Editing an antibody Fv against a DUF4911 domain-containing protein

The target is a DUF4911 domain-containing protein from Bacilli: MESMIIPKKETLIYFDKVDSWILSEEITDNGIILVFKKDTPKEISTLLDIIKDKLDFKIKDYSISN

The starting Fv, with its heavy chain (HC) and light chain (LC) each numbered sequentially: VH: EVQLLESGGGLVQPGGSLRLSCAASGFTSDSYLLMWVRQAPGKGLEWVSGILANGGLIVYADSVKGRFTISRDNSKNTLYLQMNSLRAEDTAVYYCAYEDLDDIEKTGVGIWGQGTMVTVSS VL: DIQMTQSPSTLSASVGDRVTITCRASQSIYNDLAWYQQKPGKAPKLLIYKASTLESGVPSRFSGSGSGTEFTLTISSLQPDDFATYYCQQEYSPFTFGQGTKVEIK

Here is the predicted structure of the unmutated complex.
């Protein structure tokens, strides 16, 4: 029986700590492009860099809005 | 220390509904996952559904999507599993479980409730 | 889906024996593997996470090893309290449990 989709701990951390800082996202064939809110703390981008390669989905690129 | 206490299990006919509750206490952070894991008699463990403490993610196993709904009350101390359109294959012990998210290096599900039995039978 | 296969399905052993249980993943899961002990009528208890790290309060006779696709749980000298069913669980990509290994008295 197909059990399914408990996200990896890194994906849980993404939705717990990172997701609230996202201003917009664009889904592409090679992953998601994220734009973060202007005042996003540096520790959030650092955290994303630590976890992004182990997420259940692919981050192509990210930037901080002006 | 986190403690989990399930209730609401019982006998129900196929097509029926049942709501499970999990009273939780002892949280030391706002960063955790609460989940339901079930075990059919004589079989292994199957993950069912999970919800983040902040409500930012809710996930379901494919076998229960559209039939089960996980939720929390406003106090965030009680987890629910609303089970609709129950089938014989849903017969299992249902465990509430907890995973702390503060330590990125720690994995595994360290905190479990005692389980509550759901029997779906004519 | 990552399939987890445990062997053996059942193991008969005596107190004092060295017990080895194997868990095999259908693709590499690096070290993202946990081991659980379960006794009848009770919830699973986490023993080991990240393939080899003992959970707090777990006796040192338990150890885990392996990476990639093959993992081993070892009990160096089996005790009466260790007769139980053991499950592996991968946490790399949508969590899946092994089917279990029952350790019973010989």
């Amino acid at each position: 029986m197909e059990s399914m989709i408990i996200p990896k701990k890194e994906t849980l951390i993404y939705f717990d700590k990172v997701d609230s800082w996202i201003l917009s996202e664009e889904i592409t064939d090679n992953g998601i492009i994220l734009v973060f809110k202007k005042d996003t703390p540096k520790e959030i981008s650092t955290l994303l860099d630590i976890i992004k390669d182990k997420l259940d989905f692919k981050i192509k690129d990210y930037s901080i809005s002006n | 220390e986190v403690q989990l206490l399930e209730s609401g299990g019982g006998l129900v006919q196929p097509g029926g509904s049942l709501r499970l509750s999990c009273a939780a206490s002892g949280f030391t952070s706002d960063s955790y996952l609460l989940m339901w894991v079930r075990q059919a008699p004589g079989k292994g463990l199957e993950w069912v559904s999970g919800i983040l403490a902040n409500g930012g993610l809710i996930v379901y196993a494919d076998s229960v999507k559209g039939r089960f709904t996980i939720s929390r009350d406003n106090s965030k101390n009680t987890l629910y599993l609303q089970m609709n359109s129950l089938r014989a294959e849903d017969t299992a012990v249902y465990y509430c479980a907890y995973e702390d998210l503060d330590d990125i290096e720690k994995t595994g599900v360290g905190i479990w409730g005692q389980g509550t039995m759901v029997t779906v039978s004519s | 889906d990552i399939q987890m296969t445990q062997s053996p399905s059942t193991l008969s052993a005596s107190v004092g024996d060295r017990v080895t249980i194997t868990c095999r993943a259908s693709q590499s899961i690096y070290n993202d593997l946990a081991w659980y002990q379960q006794k009848p009528g009770k919830a699973p208890k986490l023993l080991i996470y990240k393939a080899s790290t003992l959970e707090s309060g777990v006796p040192s006779r338990f150890s885990g090893s392996g990476s990639g696709t093959e993992f081993t749980l070892t009990i160096s000298s089996l005790q009466p309290d260790d007769f139980a069913t053991y499950y592996c669980q991968q946490e790399y990509s949508p969590f899946t449990f092994g089917q279990g290994t029952k350790v019973e008295i010989k």

Every structure and every verdict on binding here comes from prediction, not measurement.

Design 1. The edits are HC D30N, HC N54H and LC S93G. HC Asp30 grazes target Asp16, HC Asn54 hydrogen-bonds to the backbone of target Phe15, and LC Ser93 rests against target Lys8. It would seem that these edits leave predicted affinity lower, and the starting Fv remains the parent sequence. No reliable bound arrangement emerges. Histidine may fail to reproduce the asparagine's bond, and glycine offers no side chain, but the blame cannot be assigned.

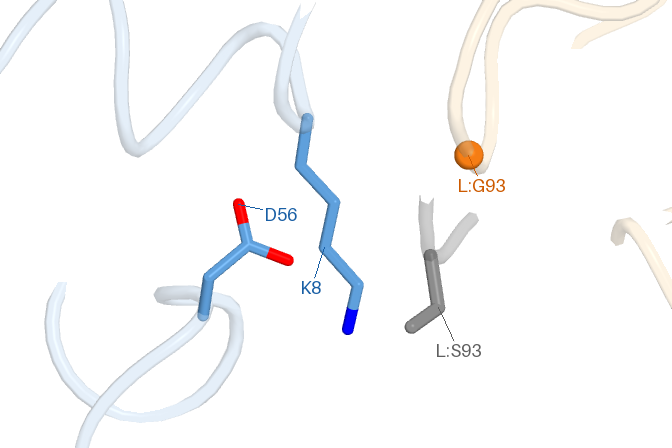
LC S93G beside target Lys8 and Asp56, with the old side chain in gray, the new residue in orange and target residues in blue. Here and below, any dashes link polar atoms that lie close in one sampled model; the discussion ignores those that don't recur across predictions.

Design 2. HC D100N neutralizes a residue whose backbone hydrogen-bonds to target Lys9. If we introduce it, what we expect to see is steady binding, so the parent sequence stays. HC Asn100 only brushes that lysine, suggesting that neither the charge nor the bond is essential in this setting.

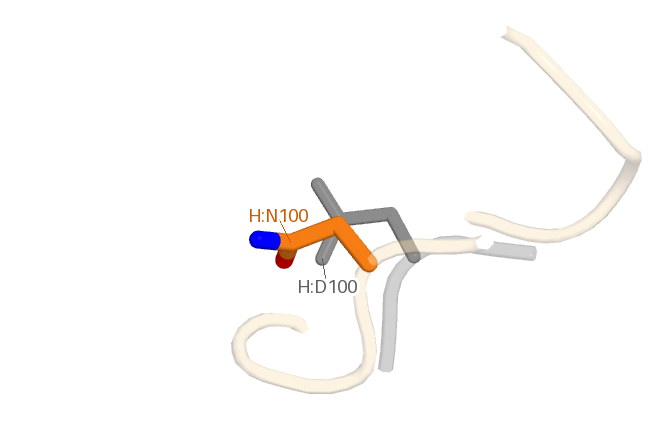
HC D100N, with no target residue near enough to be drawn.

Design 3. HC L101N replaces a CDR-H3 leucine lying against target Lys9, Leu12 and Asp16. Against the target, this form is predicted to perform worse than the parent sequence and is dropped. The complex cannot be modelled with confidence. Leucine probably supplies a nonpolar surface for target Leu12 and the hydrocarbon stem of Lys9, which a polar amide would cover poorly.

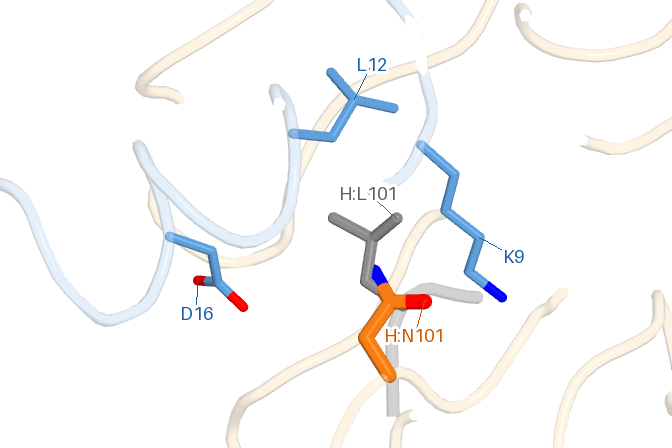
HC L101N with target Lys9, Leu12 and Asp16.

Design 4. HC S31Y is paired with LC F95I. The serine hydrogen-bonds to target Asp16 and Lys17, while the phenylalanine leans on target Ile6. The pair would seem to leave computed affinity lower and is set aside. The new contacts are too uncertain to describe. Tyrosine may crowd a small polar site, or isoleucine may fill the ring's space badly.

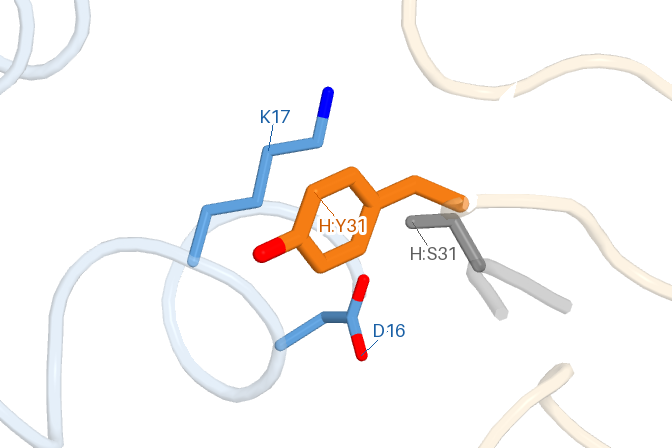
HC S31Y beside target Asp16 and Lys17.

Design 5. HC L52I moves the branch point of a CDR-H2 side chain nestled among target Leu12, Phe15 and Asp16. If we introduce it, modelled binding holds steady, and the edit is not kept. Isoleucine meets the same partners. Elsewhere, HC Lys65 reaches target Met4, and HC Ser31 loses its bond to target Lys17. The site apparently accepts either shape of this aliphatic volume.

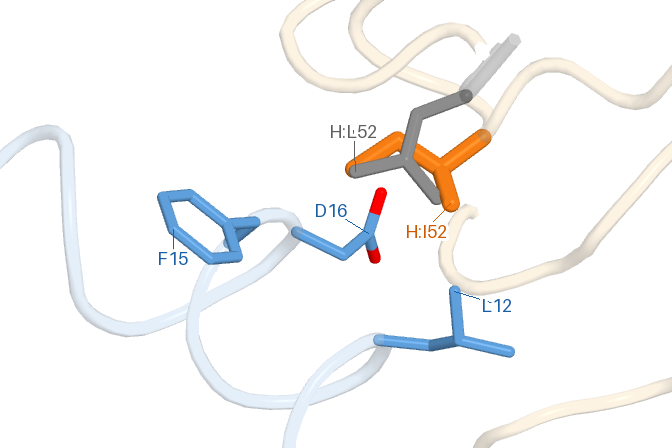
HC L52I among target Leu12, Phe15 and Asp16.

Design 6. HC V59I adds a carbon to a valine touching target Pro7. This form is predicted to perform on a par with the parent sequence, which is retained. HC Ile59 still touches the proline, but HC Leu57 no longer does, so the extra bulk may simply redistribute the packing.

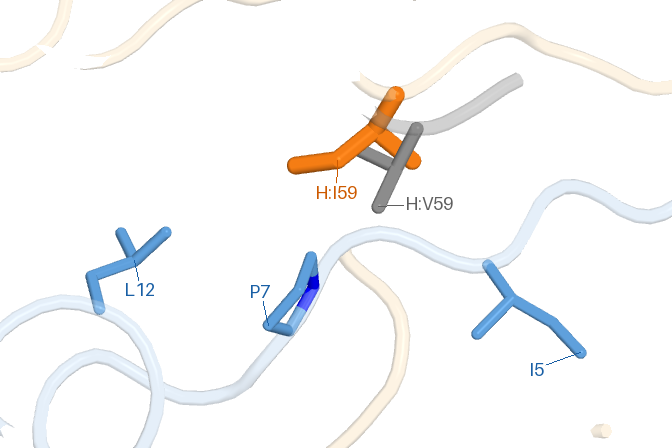
HC V59I with target Ile5, Pro7 and Leu12.

Design 7. HC G56R puts a long, positive side chain where a CDR-H2 glycine makes only glancing contact with target Phe15. It would seem that G56R leaves predicted affinity higher, and this design becomes the parent sequence. The arginine lies against target Asp19 and Ser20 and forms a salt bridge with the aspartate. The likely benefit is reach, since it extends the interface to a complementary charge that glycine cannot engage.

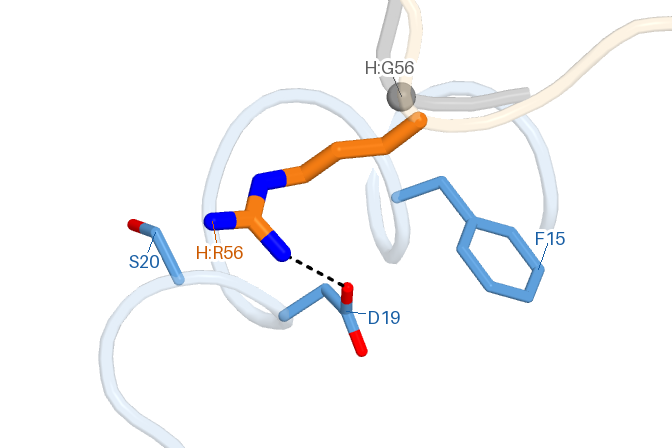
HC G56R with target Phe15, Asp19 and Ser20.

Design 8. HC I104E and LC Y92F alter residues that sit against target Ile13 and Lys8, respectively. If we introduce both, what we expect to see is tighter binding, and both enter the parent sequence. The Fv shifts on the target. HC Glu104 finds no stable partner, while LC Phe92 stays on target Lys8 and bonds backbone to backbone with Lys9. LC Ser93 gains a hydrogen bond to the backbone of target Ile6, and HC Arg56 meets target Phe15, although HC Lys106 loses its backbone bond to target Lys9. The gain may come from this repositioning, and neither edit can be credited alone.

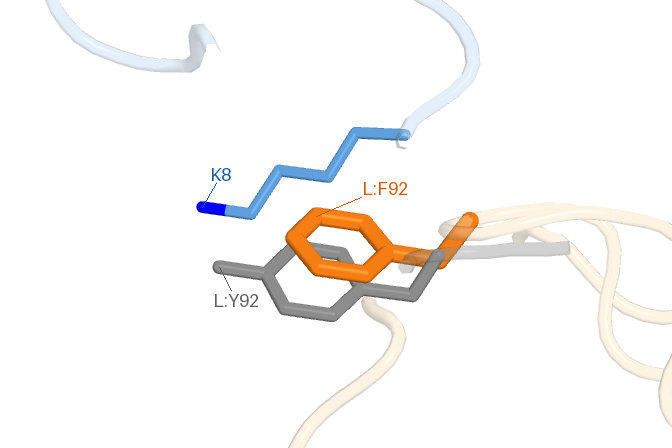
LC Y92F beside target Lys8, with the old binder laid onto the new pose.

Design 9. LC F95R exchanges a CDR-L3 ring, now touching target Ile6 and Leu12, for arginine. Against the target, this form is predicted to perform better than the parent sequence and replaces it. The Fv moves again. LC Arg95 rests on target Ile6, pairs with it backbone to backbone, and hydrogen-bonds through its side chain to the backbone of target Pro7. HC Leu33, Met35 and Leu101 gain contact with target Leu12, Ile6 and Lys9, respectively, while the contacts just acquired by LC Phe92, LC Ser93 and HC Arg56 disappear. Arginine plausibly suits this target loop because its stem preserves nonpolar contact while its tip satisfies an exposed carbonyl.

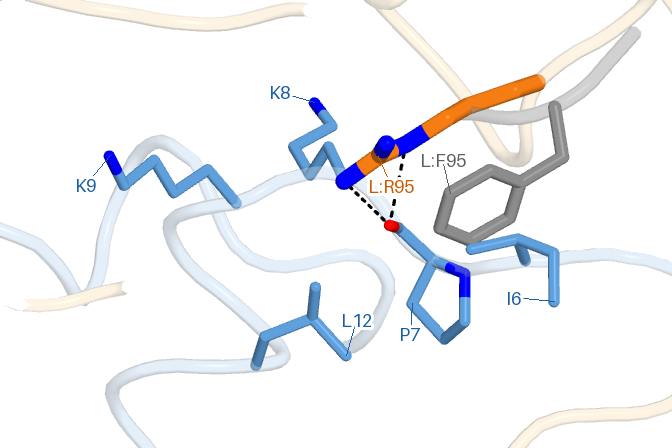
LC F95R with target Ile6, Pro7, Lys8, Lys9 and Leu12, the old binder superimposed on the new pose.

Design 10. HC D102Q removes the charge from an aspartate that forms a salt bridge with target Lys17. It would seem to leave modelled affinity where it was, and it is not adopted. Glutamine scarcely reaches the lysine, and HC Ser31 also loses its bond to it. Perhaps these interactions do little more than repay the cost of displacing water.

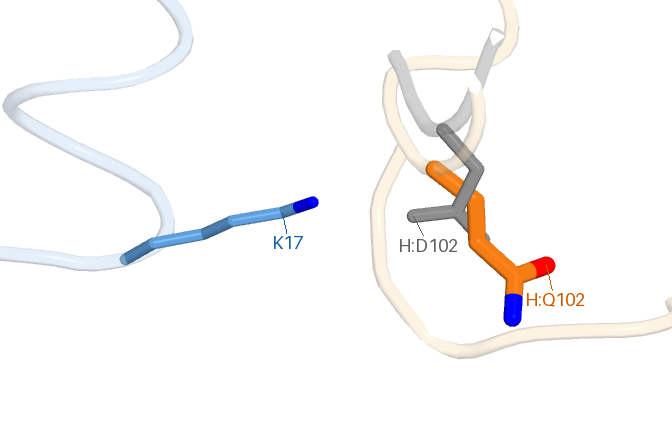
HC D102Q beside target Lys17.

Design 11. HC D100S comes with two reversions, HC E104I and LC F92Y. Beforehand, HC Asp100 bonds through its backbone to target Lys9, HC Glu104 skims that lysine, and the LC Phe92 backbone bonds to target Lys8. If we introduce all three, we see tighter predicted binding, and they are carried forward. Both backbone bonds persist, and HC Ile104 again covers target Ile13. LC Ser93 gains a hydrogen bond to target Asp56, while the salt bridge from HC Asp102 to target Lys17 lapses. Restored hydrophobic contact may help, but the opposite edits at HC 104 and LC 92 were favored in design 8, so the serine or the changed pose may matter as much.

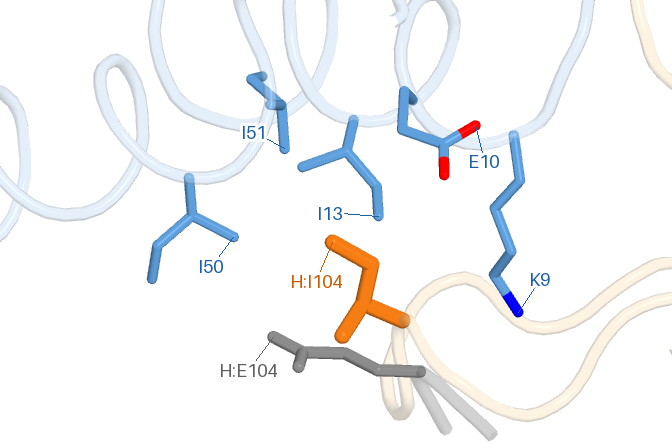
HC E104I with target Lys9, Glu10, Ile13, Ile50 and Ile51.

Design 12. The edits are HC S31H, HC E99T and LC K50Y. HC Ser31 hydrogen-bonds to target Asp16 and Lys17, HC Glu99 grazes target Lys9 and Leu12, and LC Lys50 just reaches target Glu10. This form is predicted to perform far worse than the parent sequence and is discarded. Histidine touches both of the serine's partners but bonds only to target Asp16, and the other new residues make no lasting contact. Despite some gains elsewhere, LC Arg95 loses its bonds to the backbone of target Ile6 and Pro7. That disturbance may explain the drop, though its source is not isolated.

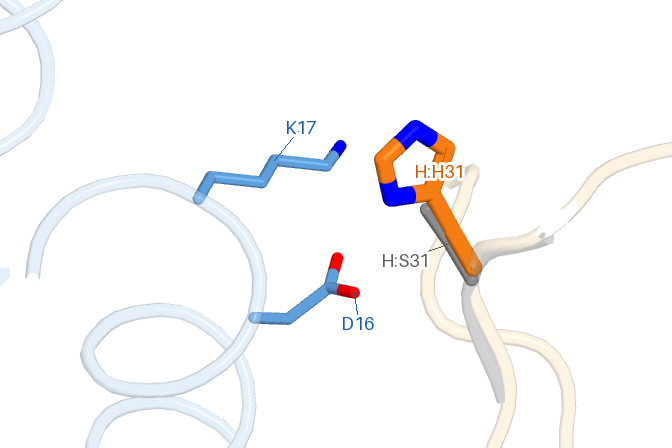
HC S31H beside target Asp16 and Lys17.

Design 13. HC L52A shrinks the leucine on target Leu12, Phe15 and Asp16, while HC L57F enlarges the one on target Pro7 and Phe15. Together they would seem to leave predicted affinity far lower, and the parent sequence stands. No trustworthy placement of the Fv is found. Alanine may open a cavity that a ring elsewhere in the loop cannot fill, or the ring itself may clash.

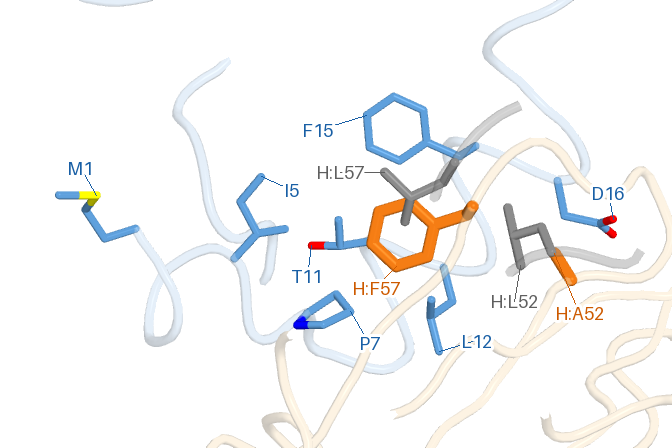
HC L52A and L57F amid target residues including Pro7, Leu12, Phe15 and Asp16.

Design 14. HC T107R lengthens a CDR-H3 residue in contact with target Lys9. If we introduce it, what we expect is steady binding, so threonine stays. Arginine keeps that contact and adds a salt bridge to target Glu10. LC Glu91 and Pro94 gain contacts too, while LC Ser93 loses its bond to target Asp56. The added contacts do not explain the level result; immobilizing and desolvating a flexible side chain may offset them.

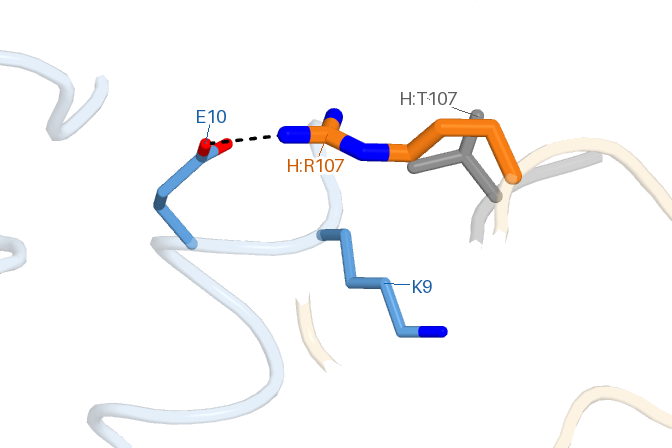
HC T107R with target Lys9 and Glu10.

Design 15. HC L33M substitutes methionine for a CDR-H1 leucine on target Leu12. In the prediction, this form performs on a par with the parent sequence and is not taken up. Methionine spans target Ile6 as well as Leu12, suggesting that either nonpolar residue serves and that the extra reach adds little.

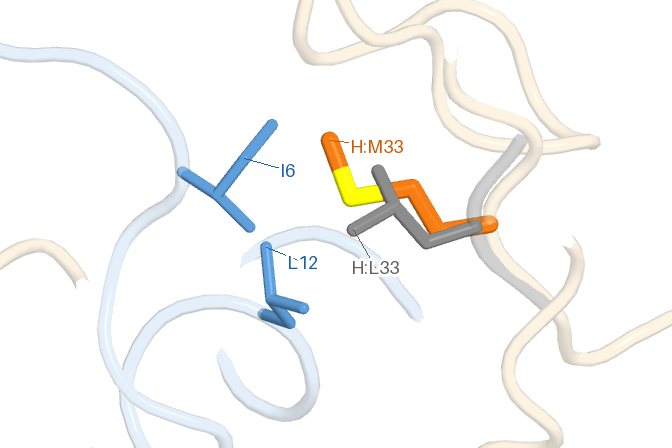
HC L33M beside target Ile6 and Leu12.

Design 16. LC R95Y replaces the arginine that rests on target Ile6 and bonds to the backbone there and at Pro7. It would seem that R95Y leaves computed affinity far lower, so arginine is retained. The pose changes, and tyrosine merely brushes target Lys9 and Leu12. HC Leu33, Met35 and Trp47 lose contact with target Leu12, Ile6 and Ile5, respectively, and new CDR-H2 contacts apparently fail to compensate. As in design 9, the arginine seems to help seat both chains.

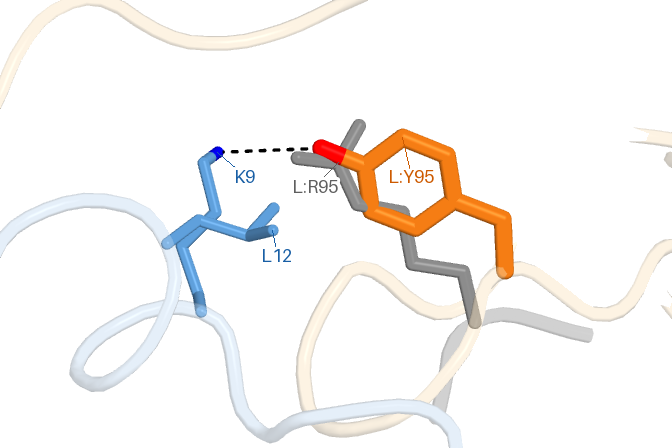
LC R95Y with target Lys9 and Leu12, the old binder overlaid on the new pose.

Design 17. HC N54H, E99W and K106Q are combined. HC Asn54 bonds to the backbone of target Phe15 and Asp16, HC Glu99 lightly touches target Lys9 and Leu12, and the HC Lys106 backbone bonds to target Lys9. If we introduce these edits, we see much looser predicted binding, and none is kept. Histidine bonds to target Asp16 but not Phe15, tryptophan presses on target Lys9 and Leu12, and glutamine preserves the backbone bond. HC Arg56 trades its salt bridge with target Asp19 for a bond to the Asp16 backbone, and HC Leu57 leaves target Pro7. A disturbed CDR-H2 is a plausible cause. N54H also appears in design 1, but is never tested alone.

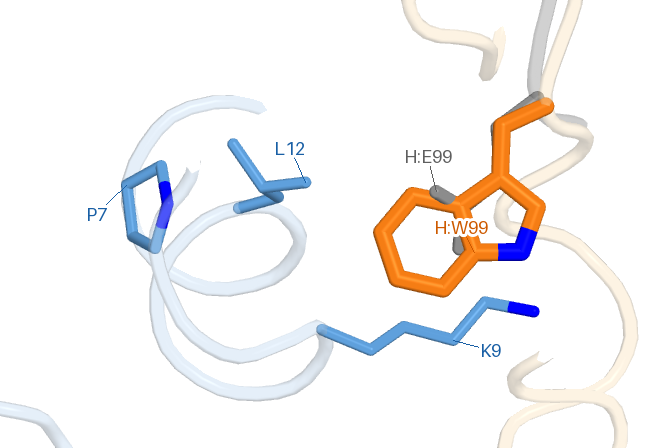
HC E99W with target Pro7, Lys9 and Leu12.

The best design overall is design 11, predicted to bind far better than the start, with a confidently modelled interface. Its net edits are HC G56R, HC D100S and LC F95R: VH: EVQLLESGGGLVQPGGSLRLSCAASGFTSDSYLLMWVRQAPGKGLEWVSGILANGRLIVYADSVKGRFTISRDNSKNTLYLQMNSLRAEDTAVYYCAYESLDDIEKTGVGIWGQGTMVTVSS VL: DIQMTQSPSTLSASVGDRVTITCRASQSIYNDLAWYQQKPGKAPKLLIYKASTLESGVPSRFSGSGSGTEFTLTISSLQPDDFATYYCQQEYSPRTFGQGTKVEIK

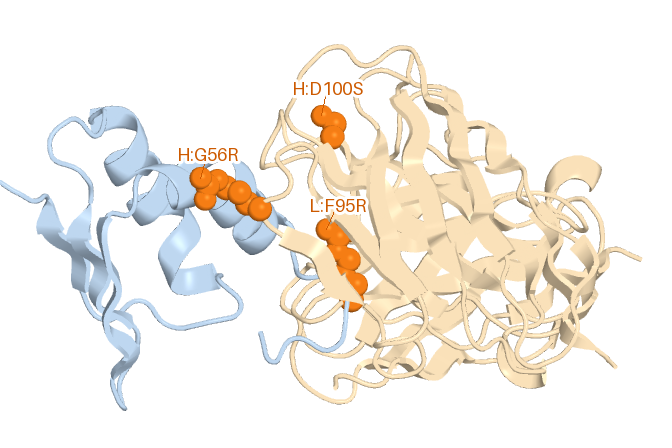
The final complex, with the target in pale blue, the binder in pale orange and side chains that differ from the start as orange spheres.

The predictions favor a binder that grips the target loop around Ile6 and Pro7 while covering the neighboring helical surface. The clearest preferences are for arginine at LC 95, where it combines packing with bonds to the target backbone, and at HC 56, where it reaches target Asp19.

Around target Leu12 and Phe15, they favor medium-sized nonpolar side chains: leucine at HC 101, leucine or isoleucine at HC 52, and leucine or methionine at HC 33. Combined edits give weaker support to HC Leu57, to the compact hydrogen-bonding HC Ser31 and Asn54, and to HC Ser100 alongside Ile104. Target Lys9 is held largely by the CDR-H3 backbone.

They disfavor a polar amide at HC 101, tyrosine at LC 95, and shrinking HC 52 while enlarging HC 57, and they cast suspicion on rings at HC 31 and 54. Salt bridges need judging individually, since gaining one to target Glu10 or losing one to target Lys17 can leave predicted binding about the same.